# Side-chain replacements in a minibinder for a Microcystis phage integrase

The target is a phage integrase family protein from Microcystis, or possibly one domain of it.

Target sequence: MKVNGNGQAKILSQAELDRLFAGFDNDRDRCLFGICFHTGCRISEALQLTVNDVGTAITFRKSTTKGKKGTRSIPVNPALRKILDLYLQEFQPDSYLFPSFHNAREKGHLHRSSADLILRNACERAGLKGVSTHSFRRSALTMLTSSPP

Starting binder sequence: HLSPEERAEILYNASMLASNASFYLDDNADVPEDHPRKRRMRKLYNRAKEILRTGNASLAEPREIARRFAAIIKEDAAQ

Structure prediction before any mutation:
């Protein structure tokens, strides 16, 4: 049985998560990876979000999810609400939540390769190795397994 | 009886579980559905998805699902 690279991604402590998130250059980058951490979505799902998908919950539409699964909505917890508010307070995108500015057309979202580079640079600034986009889900899952009843 | 914060935590945790289980199942799409560990993972996935649909679970249930998920992963690593 295969594990989808998740077995190799670093599991971050709370202190390491705090350092990583402080190391992002701006509120957009914090918001992108904050969504990944606080909703458990794939980064490709977060990159395809539009402003209309974000309210008291974040809606991941069928076109961004696998299989016959319908739309799913995840309530925004208080930590994620703060991150979203900081980003949206300073920047008001009109379609994709994370638009691409390399492409001056009215359609593109931030490329996956750009998001990967952003994460790598933030990890370098934080002195973290072995972090990938999978680390966010692994870290959140690990925190779940350690909770007493 | 659940506070809005507790309800959000349950749904957050169920989202994380569903995402991880979905990746495991996608990575093992070629494995027959009757393989014991794949069947167990599918059950965990289906329950996490049901929690997301209904919001009906205790705070403890996502944690128990996470422990069962981790057990499957540990068994895979032992092979």
């Amino acid at each position: 049985m295969k594990v989808n690279g998740n077995g190799q991604a670093k599991i971050l402590s709370q202190a390491e998560l705090d350092r990583l998130f402080a190391g992002f250059d701006n509120d957009r980058d914090r918001c992108l990876f904050g969504i990944c951490f606080h909703t458990g979505c794939r980064i490709s799902e977060a990159l395809q979000l539009t402003v209309n998908d974000v309210g008291t919950a974040i809606t991941f539409r069928k076109s961004t999810t696998k299989g016959k699964k319908g739309t799913r909505s995840i309530p925004v917890n208080p930590a994620l609400r703060k991150i979203l508010d900081l980003y949206l307070q300073e920047f008001q995108p009109d379609s994709y939540l994370f638009p691409s500015f390399h492409n001056a057309r009215e359609k593109g979202h931030l490329h996956r390769s750009s998001a990967d580079l952003i994460l790598r640079n933030a990890c370098e600034r934080a002195g973290l190795k072995g972090v990938s986009t999978h680390s966010f889900r692994r870290s959140a899952l690990t925190m779940l397994t350690s909770s007493p009843p | 009886h659940l506070s809005p914060e507790e309800r959000a935590e349950i749904l957050y945790n169920a989202s994380m579980l569903a995402s991880n289980a979905s990746f495991y199942l996608d990575d093992n799409a070629d494995v027959p559905e009757d393989h014991p560990r794949k069947r167990r993972m599918r059950k965990l996935y289906n329950r996490a998805k049901e929690i997301l649909r209904t919001g009906n679970a205790s705070l403890a249930e996502p944690r128990e699902i996470a422990r069962r998920f981790a057990a499957i992963i540990k068994e895979d690593a032992a092979q």

All structures and binding outcomes here are computational predictions, and none has been measured.

## The end of the binder's first helix

Would tyrosine in place of the binder's Asp27, with glutamine in place of Tyr45, be a step backward? Yes, predicted binding worsens against the reference, meaning the best design so far, here the starting one. Asp27 hydrogen-bonds to the backbone of target Asn4, while Tyr45 only grazes target Lys69. A bulky ring may not fit where aspartate does, but the variant has no reliable pose to show which replacement matters.

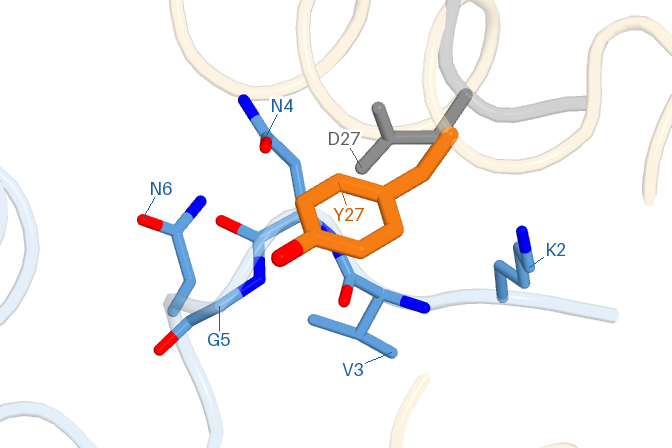
Tyrosine in place of Asp27, overlaid on the reference pose near target Asn4, with the old side chain gray, the new one orange and target residues blue. These views use one predicted model apiece and draw its polar contacts as dashes; the text goes by what most predictions agree on, which may be fewer bonds.

Suppose the binder has glutamate in place of Ala8 and glutamine in place of Asp27: is it a poorer binder? Yes, it is predicted to be poorer. Ala8 has no lasting target contact, so suspicion falls on removing the charge of Asp27 beside target Asn4. The variant cannot be placed with confidence, which leaves this an inference.

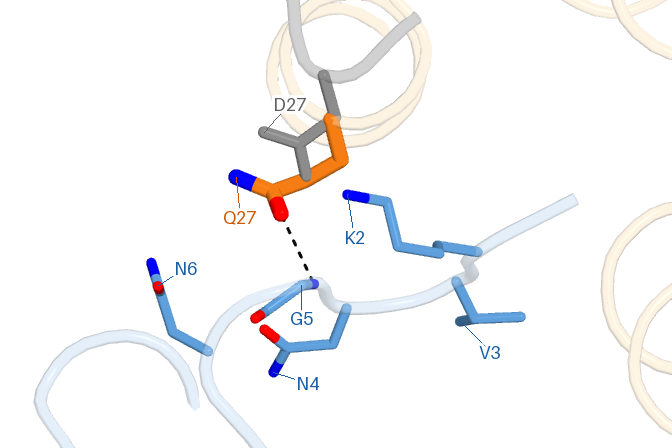
Glutamine in place of Asp27, near target Lys2, Val3 and Asn4.

What do leucine in place of Asp26 and glutamate in place of Lys38 do to recognition of the target? Modelled recognition suffers. Asp26 forms a salt bridge with target Arg42, which leucine cannot make, whereas Lys38 hardly reaches target Met1. Losing the charge pair is a plausible cause, although no dependable pose emerges.

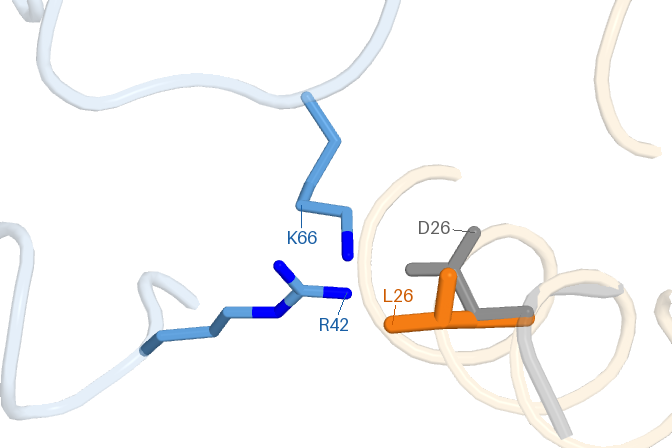
Leucine in place of Asp26, overlaid on the reference pose near target Arg42 and Lys66.

## The middle of the first helix

Might a variant with phenylalanine in place of Asn20 and isoleucine in place of His35 bind more poorly? No, it is expected to bind far better, and both replacements enter the reference. Asn20 only skims target Arg137 and Leu141, but phenylalanine rests against both and against Gly40, probably filling space that the small polar side chain leaves open. Ile35 gives up the histidine's contact with target Met1, as binder Asn28 and Val31 give up theirs. The ring is the likelier contributor, though this trial does not separate the two.

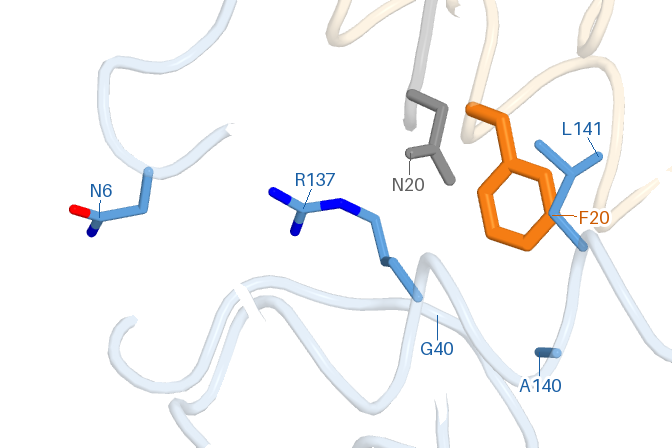
Phenylalanine in place of Asn20, among target Gly40, Arg137 and Leu141.

How does arginine in place of Asn13 change affinity? It raises predicted affinity and is carried forward. Both side chains lie against target Leu144, so that contact alone does not explain the gain. Elsewhere, binder Tyr12 gains packing against target His38, and binder Arg63 against target Ser146, suggesting a small adjustment across the interface.

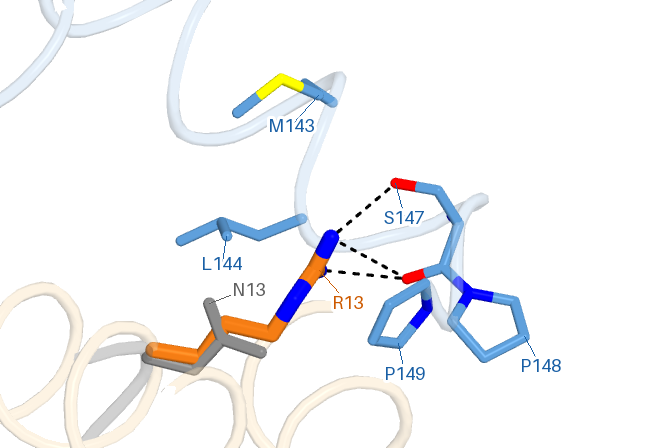
Arginine in place of Asn13, near target Leu144, Ser147 and Pro148.

Would tyrosine in place of Phe20, with threonine in place of Ala66, be a step backward? Yes, a large one in predicted binding, with no trustworthy pose. In the reference, Phe20 is surrounded by target Gly40, Arg137, Ala140, Leu141 and Leu144, while Ala66 sits against target Leu144 and Thr145. Each replacement adds bulk and a hydroxyl group, which these close, largely nonpolar contacts may not accommodate.

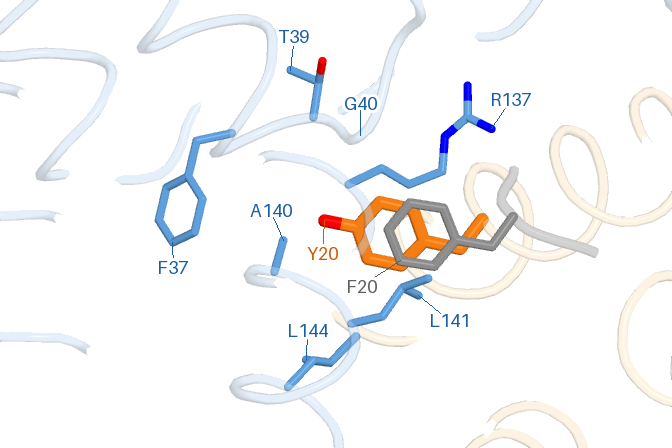
Tyrosine in place of Phe20, among target Gly40, Arg137, Ala140, Leu141 and Leu144.

Suppose glycine is in place of Glu9 and glutamate in place of Arg13: does the binder become poorer? Yes, far poorer in the prediction. Gly9 loses a faint contact with target Pro149, and Glu13 still meets target Leu144. Farther away, binder Ser15 leaves target Ile74, and binder Ser19 loses its hydrogen bond to target Arg72. The charge reversal, glycine's tendency to loosen helices, or both could be responsible.

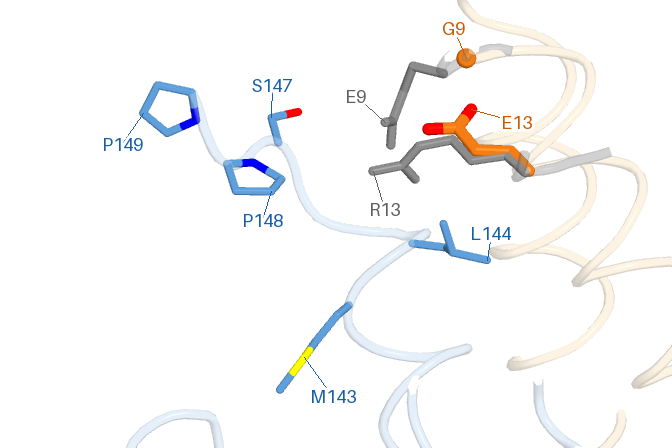
Glutamate in place of Arg13 and glycine in place of Glu9, near target Leu144 and Pro149.

## The third helix and target Leu144 and Thr145

How is recognition affected by tryptophan in place of both Arg63 and Ala66? It is predicted to suffer. Arg63 lies along target Thr145 and Ser146, whereas Trp63 meets Pro148. Trp66 keeps the alanine's partners and adds target Leu141, but binder Leu17 loses target Leu144 and binder Tyr12 loses target His38. The large rings seem to gain their contacts at the first helix's expense.

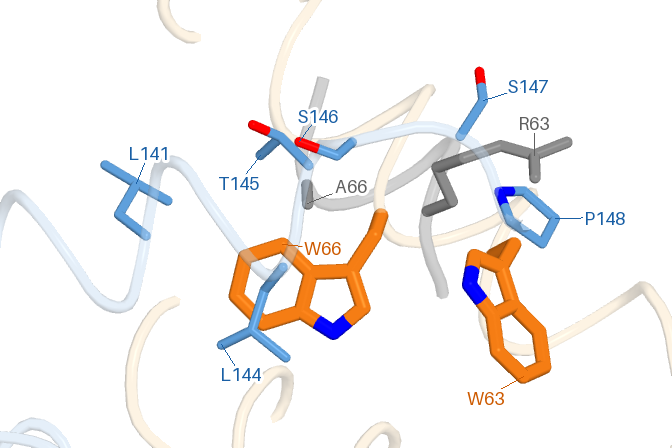
Tryptophan in place of Arg63 and Ala66, near target Leu141, Leu144, Thr145 and Pro148.

Might tyrosine in place of Ala66, with phenylalanine in place of Ala70, weaken binding? Yes, much poorer binding is expected. Tyr66 adds target Leu141 to its neighbours, and Phe70 presses on target Leu141 and Thr145, which Ala70 scarcely reaches. However, binder Leu17 again parts from target Leu144, and binder Arg67 loses its hydrogen bond to the Thr145 backbone. Alanines may let this helix approach more closely than rings do.

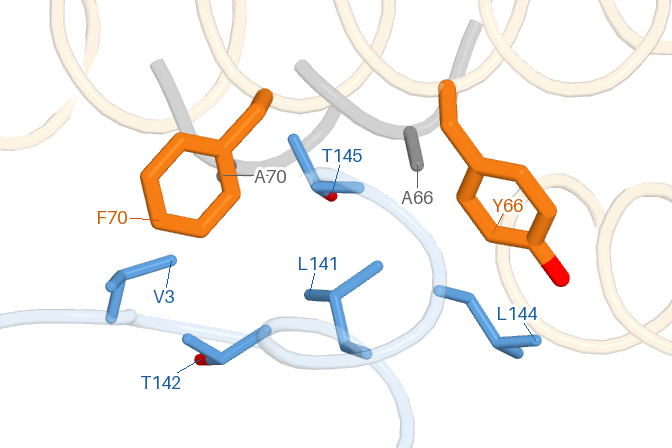
Tyrosine in place of Ala66 and phenylalanine in place of Ala70, beside target Leu141, Leu144 and Thr145.

## The first helix between target His38, Ile74 and Leu144

How do valine in place of Arg13 and tryptophan in place of Ser15 change affinity? They lower predicted affinity sharply, and the binder's position becomes uncertain. In the reference, Arg13 touches target Leu144 and little Ser15 fits against target Ile74. Tryptophan may be too large there, while valine lacks arginine's reach and charge and is less suited to a helix.

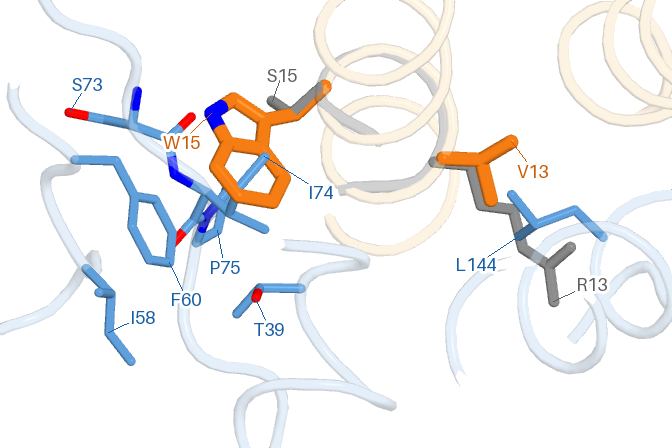
Tryptophan in place of Ser15 and valine in place of Arg13, overlaid on the reference pose near target Ile74, Pro75 and Leu144.

Would lysine in place of Tyr12, with glutamate in place of Asp27, set the binder back? Yes, computed binding worsens greatly. Tyr12 hydrogen-bonds to the backbone of target His38 and nestles among His38, Ile74, Pro75 and Asn77. Lysine retains only Asn77, and the binder shifts. Asp27 pairs with target Arg42 in this reference and glutamate preserves that salt bridge, so the missing ring is the more likely cause.

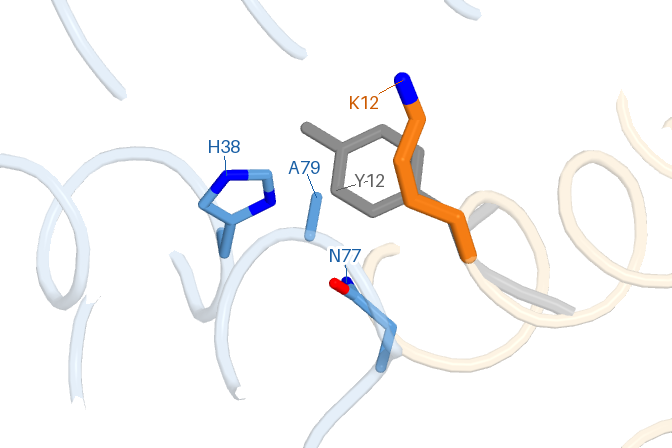
Lysine in place of Tyr12 near target His38 and Asn77, with the old binder overlaid on the new pose.

Suppose phenylalanine is in place of Leu17: is the result a poorer binder? Yes, a poorer one is predicted. The ring keeps leucine's contact with target Leu144 and adds Thr145, but binder Phe20 loses target Gly40, Tyr12 loses target His38, and Arg63 loses target Thr145. This lone replacement suggests that extra bulk here unsettles other contacts, even when it is hydrophobic.

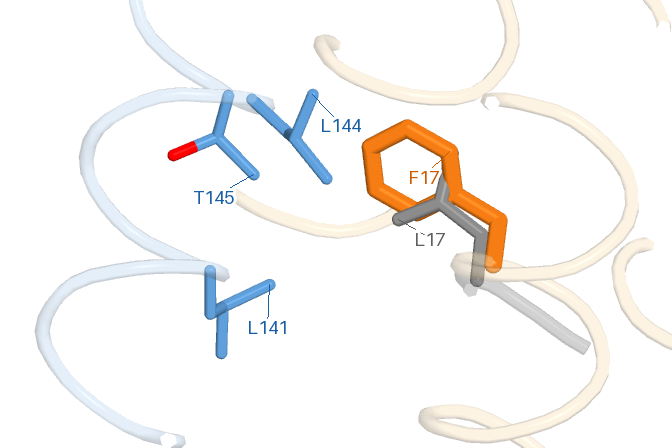
Phenylalanine in place of Leu17, beside target Leu141, Leu144 and Thr145.

## Around target Thr145 and the end of its chain

What happens to recognition with asparagine in place of Leu59 and proline in place of Ala70? Modelled recognition suffers badly, and no convincing pose remains. Leu59, in a loop, has no stable target contact, and Ala70 only brushes target Leu141 and Thr145, so lost contacts explain little. Proline lacks the backbone hydrogen-bond donor that a helix uses and may disrupt the third helix.

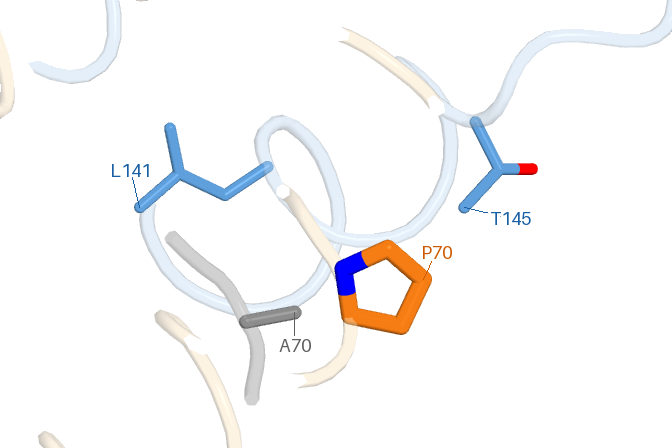
Proline in place of Ala70, near target Leu141 and Thr145.

Might aspartate in place of Glu9, with glycine in place of Ala66, give poorer binding? Yes, poorer binding is expected. Position 9 merely trades a glancing contact with target Pro149 for one with Pro148. Gly66 loses target Leu144 and hardly meets Thr145, and binder Arg67 loses its hydrogen bond there. Alanine's methyl group may supply both useful packing and helix stability.

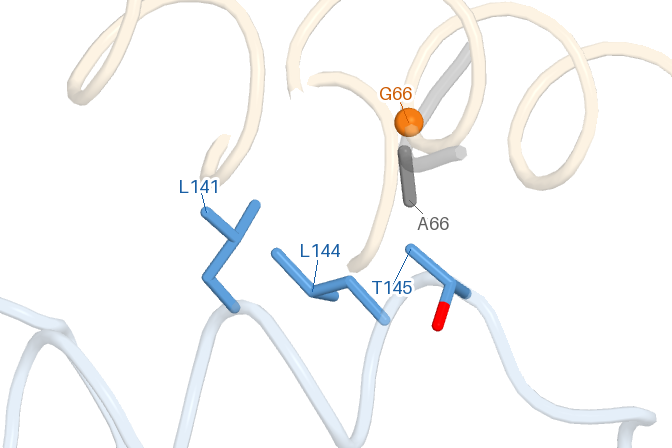
Glycine in place of Ala66, near target Leu141, Leu144 and Thr145.

## Along the length of the first helix

How do isoleucine in place of Tyr12 and methionine in place of Arg13 change affinity? Predicted affinity falls steeply. Met13 still touches target Leu144, but Ile12 lies against target Asn77 and Pro78, without tyrosine's hydrogen bond to His38. The binder shifts and its Ser15 leaves target Ile74, as with lysine at position 12. Together, these trials suggest that Tyr12 helps set the pose, although neither changes it alone.

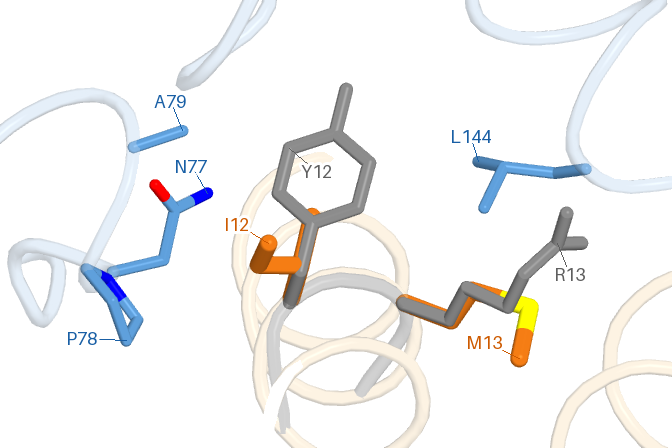
Isoleucine in place of Tyr12 and methionine in place of Arg13 near target Asn77, Pro78 and Leu144, with the old binder overlaid on the new pose.

Would glutamate in place of Leu11, with aspartate in place of Phe23, be a step backward? No, it is a predicted step forward, and both join the reference. Leu11 has no regular partner, whereas Glu11 reaches target Pro75. Phe23 lies among the target's charged Arg42, Glu45, Arg72 and Arg137. Aspartate instead forms a salt bridge with Arg137 and a backbone hydrogen bond with target Met1, and binder Arg13 gains a hydrogen bond to the backbone of target Ser146. An acid plausibly suits this mostly positive patch despite nearby Glu45, but either replacement could contribute.

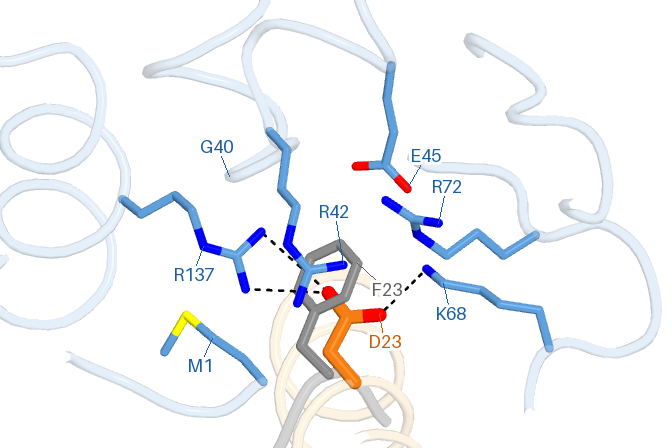
Aspartate in place of Phe23, among target Met1, Arg42, Glu45 and Arg137.

Suppose glutamate is in place of Asp23 and arginine in place of Leu59: does the binder become poorer? No, it is predicted to be about as good, and the reference stays unchanged. Glu23 gives up target Met1 but forms salt bridges with both Arg42 and Arg137. Arg59 loses the contact that Leu59 now makes with target Pro148. Either acid may serve at position 23, or gains and losses may cancel.

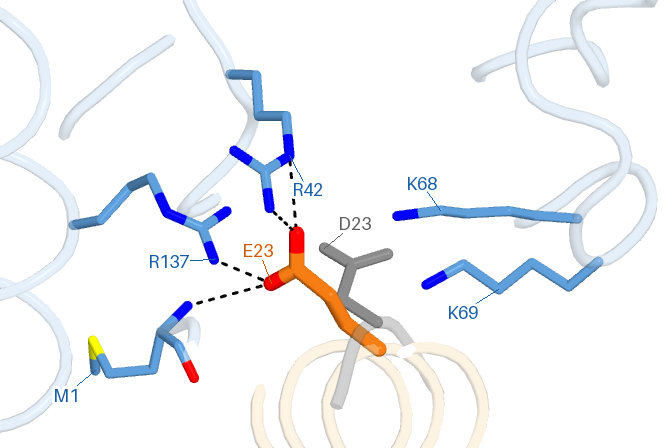
Glutamate in place of Asp23, near target Met1, Arg42 and Arg137.

How does recognition respond to alanine in place of Ser15 and phenylalanine in place of Met16? It suffers greatly in the prediction. Ala15 keeps the contact with target Ile74. Met16 spans target His38, Thr39, Ile74 and Leu144, while phenylalanine drops Ile74 and adds Gly40 and Ala140. Binder Arg13 loses its hydrogen bonds to the backbone of target Leu144 and Ser146, bonding to Ser147 instead. A rigid ring may fit this surface less well than flexible methionine.

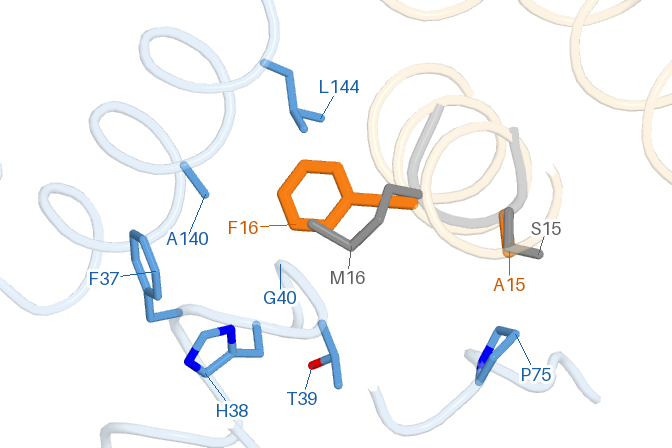
Phenylalanine in place of Met16 and alanine in place of Ser15, near target His38, Thr39, Gly40 and Leu144.

## The whole interface

The best design overall carries Glu11, Arg13, Phe20, Asp23 and Ile35, and is predicted to bind far better than the starting design.

Its sequence: HLSPEERAEIEYRASMLASFASDYLDDNADVPEDIPRKRRMRKLYNRAKEILRTGNASLAEPREIARRFAAIIKEDAAQ

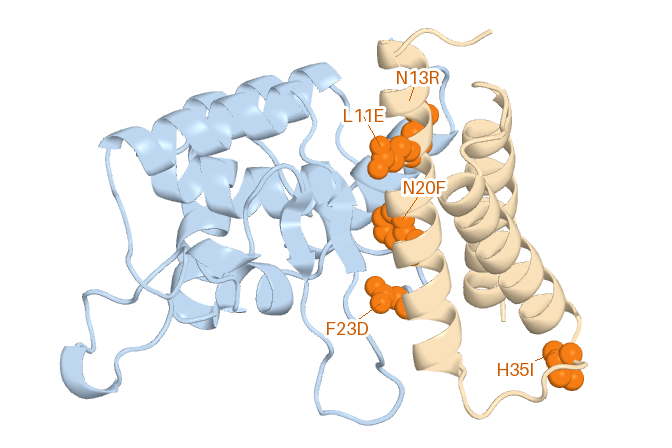
The final complex, with the target pale blue, the binder pale orange and side chains that differ from the start as orange spheres.

The predictions favor an interface carried mainly by the binder's first helix. They prefer tyrosine at 12 to hydrogen-bond with target His38, flexible methionine at 16, leucine at 17 against target Leu144, and phenylalanine at 20 between target Gly40, Arg137 and Leu141. Around these, they favor arginine at 13, the only improvement isolated by a single replacement, a small residue at 15 beside target Ile74, and acids at 23 and 27 facing target Arg137 and Arg42. The separate value of Glu11 and Ile35 is unknown.

On the third helix, the predictions favor alanine at 66 and 70, with Arg63 and Arg67 reaching target Thr145 and its neighbours. They disfavor designs with large rings at 15, 16, 17, 66 or 70, with glycine or proline introduced into the helices, or without Tyr12 or Asp26, though most of that evidence comes from paired replacements. Near target Leu144 especially, a larger side chain can add contacts of its own while displacing others and lowering predicted binding.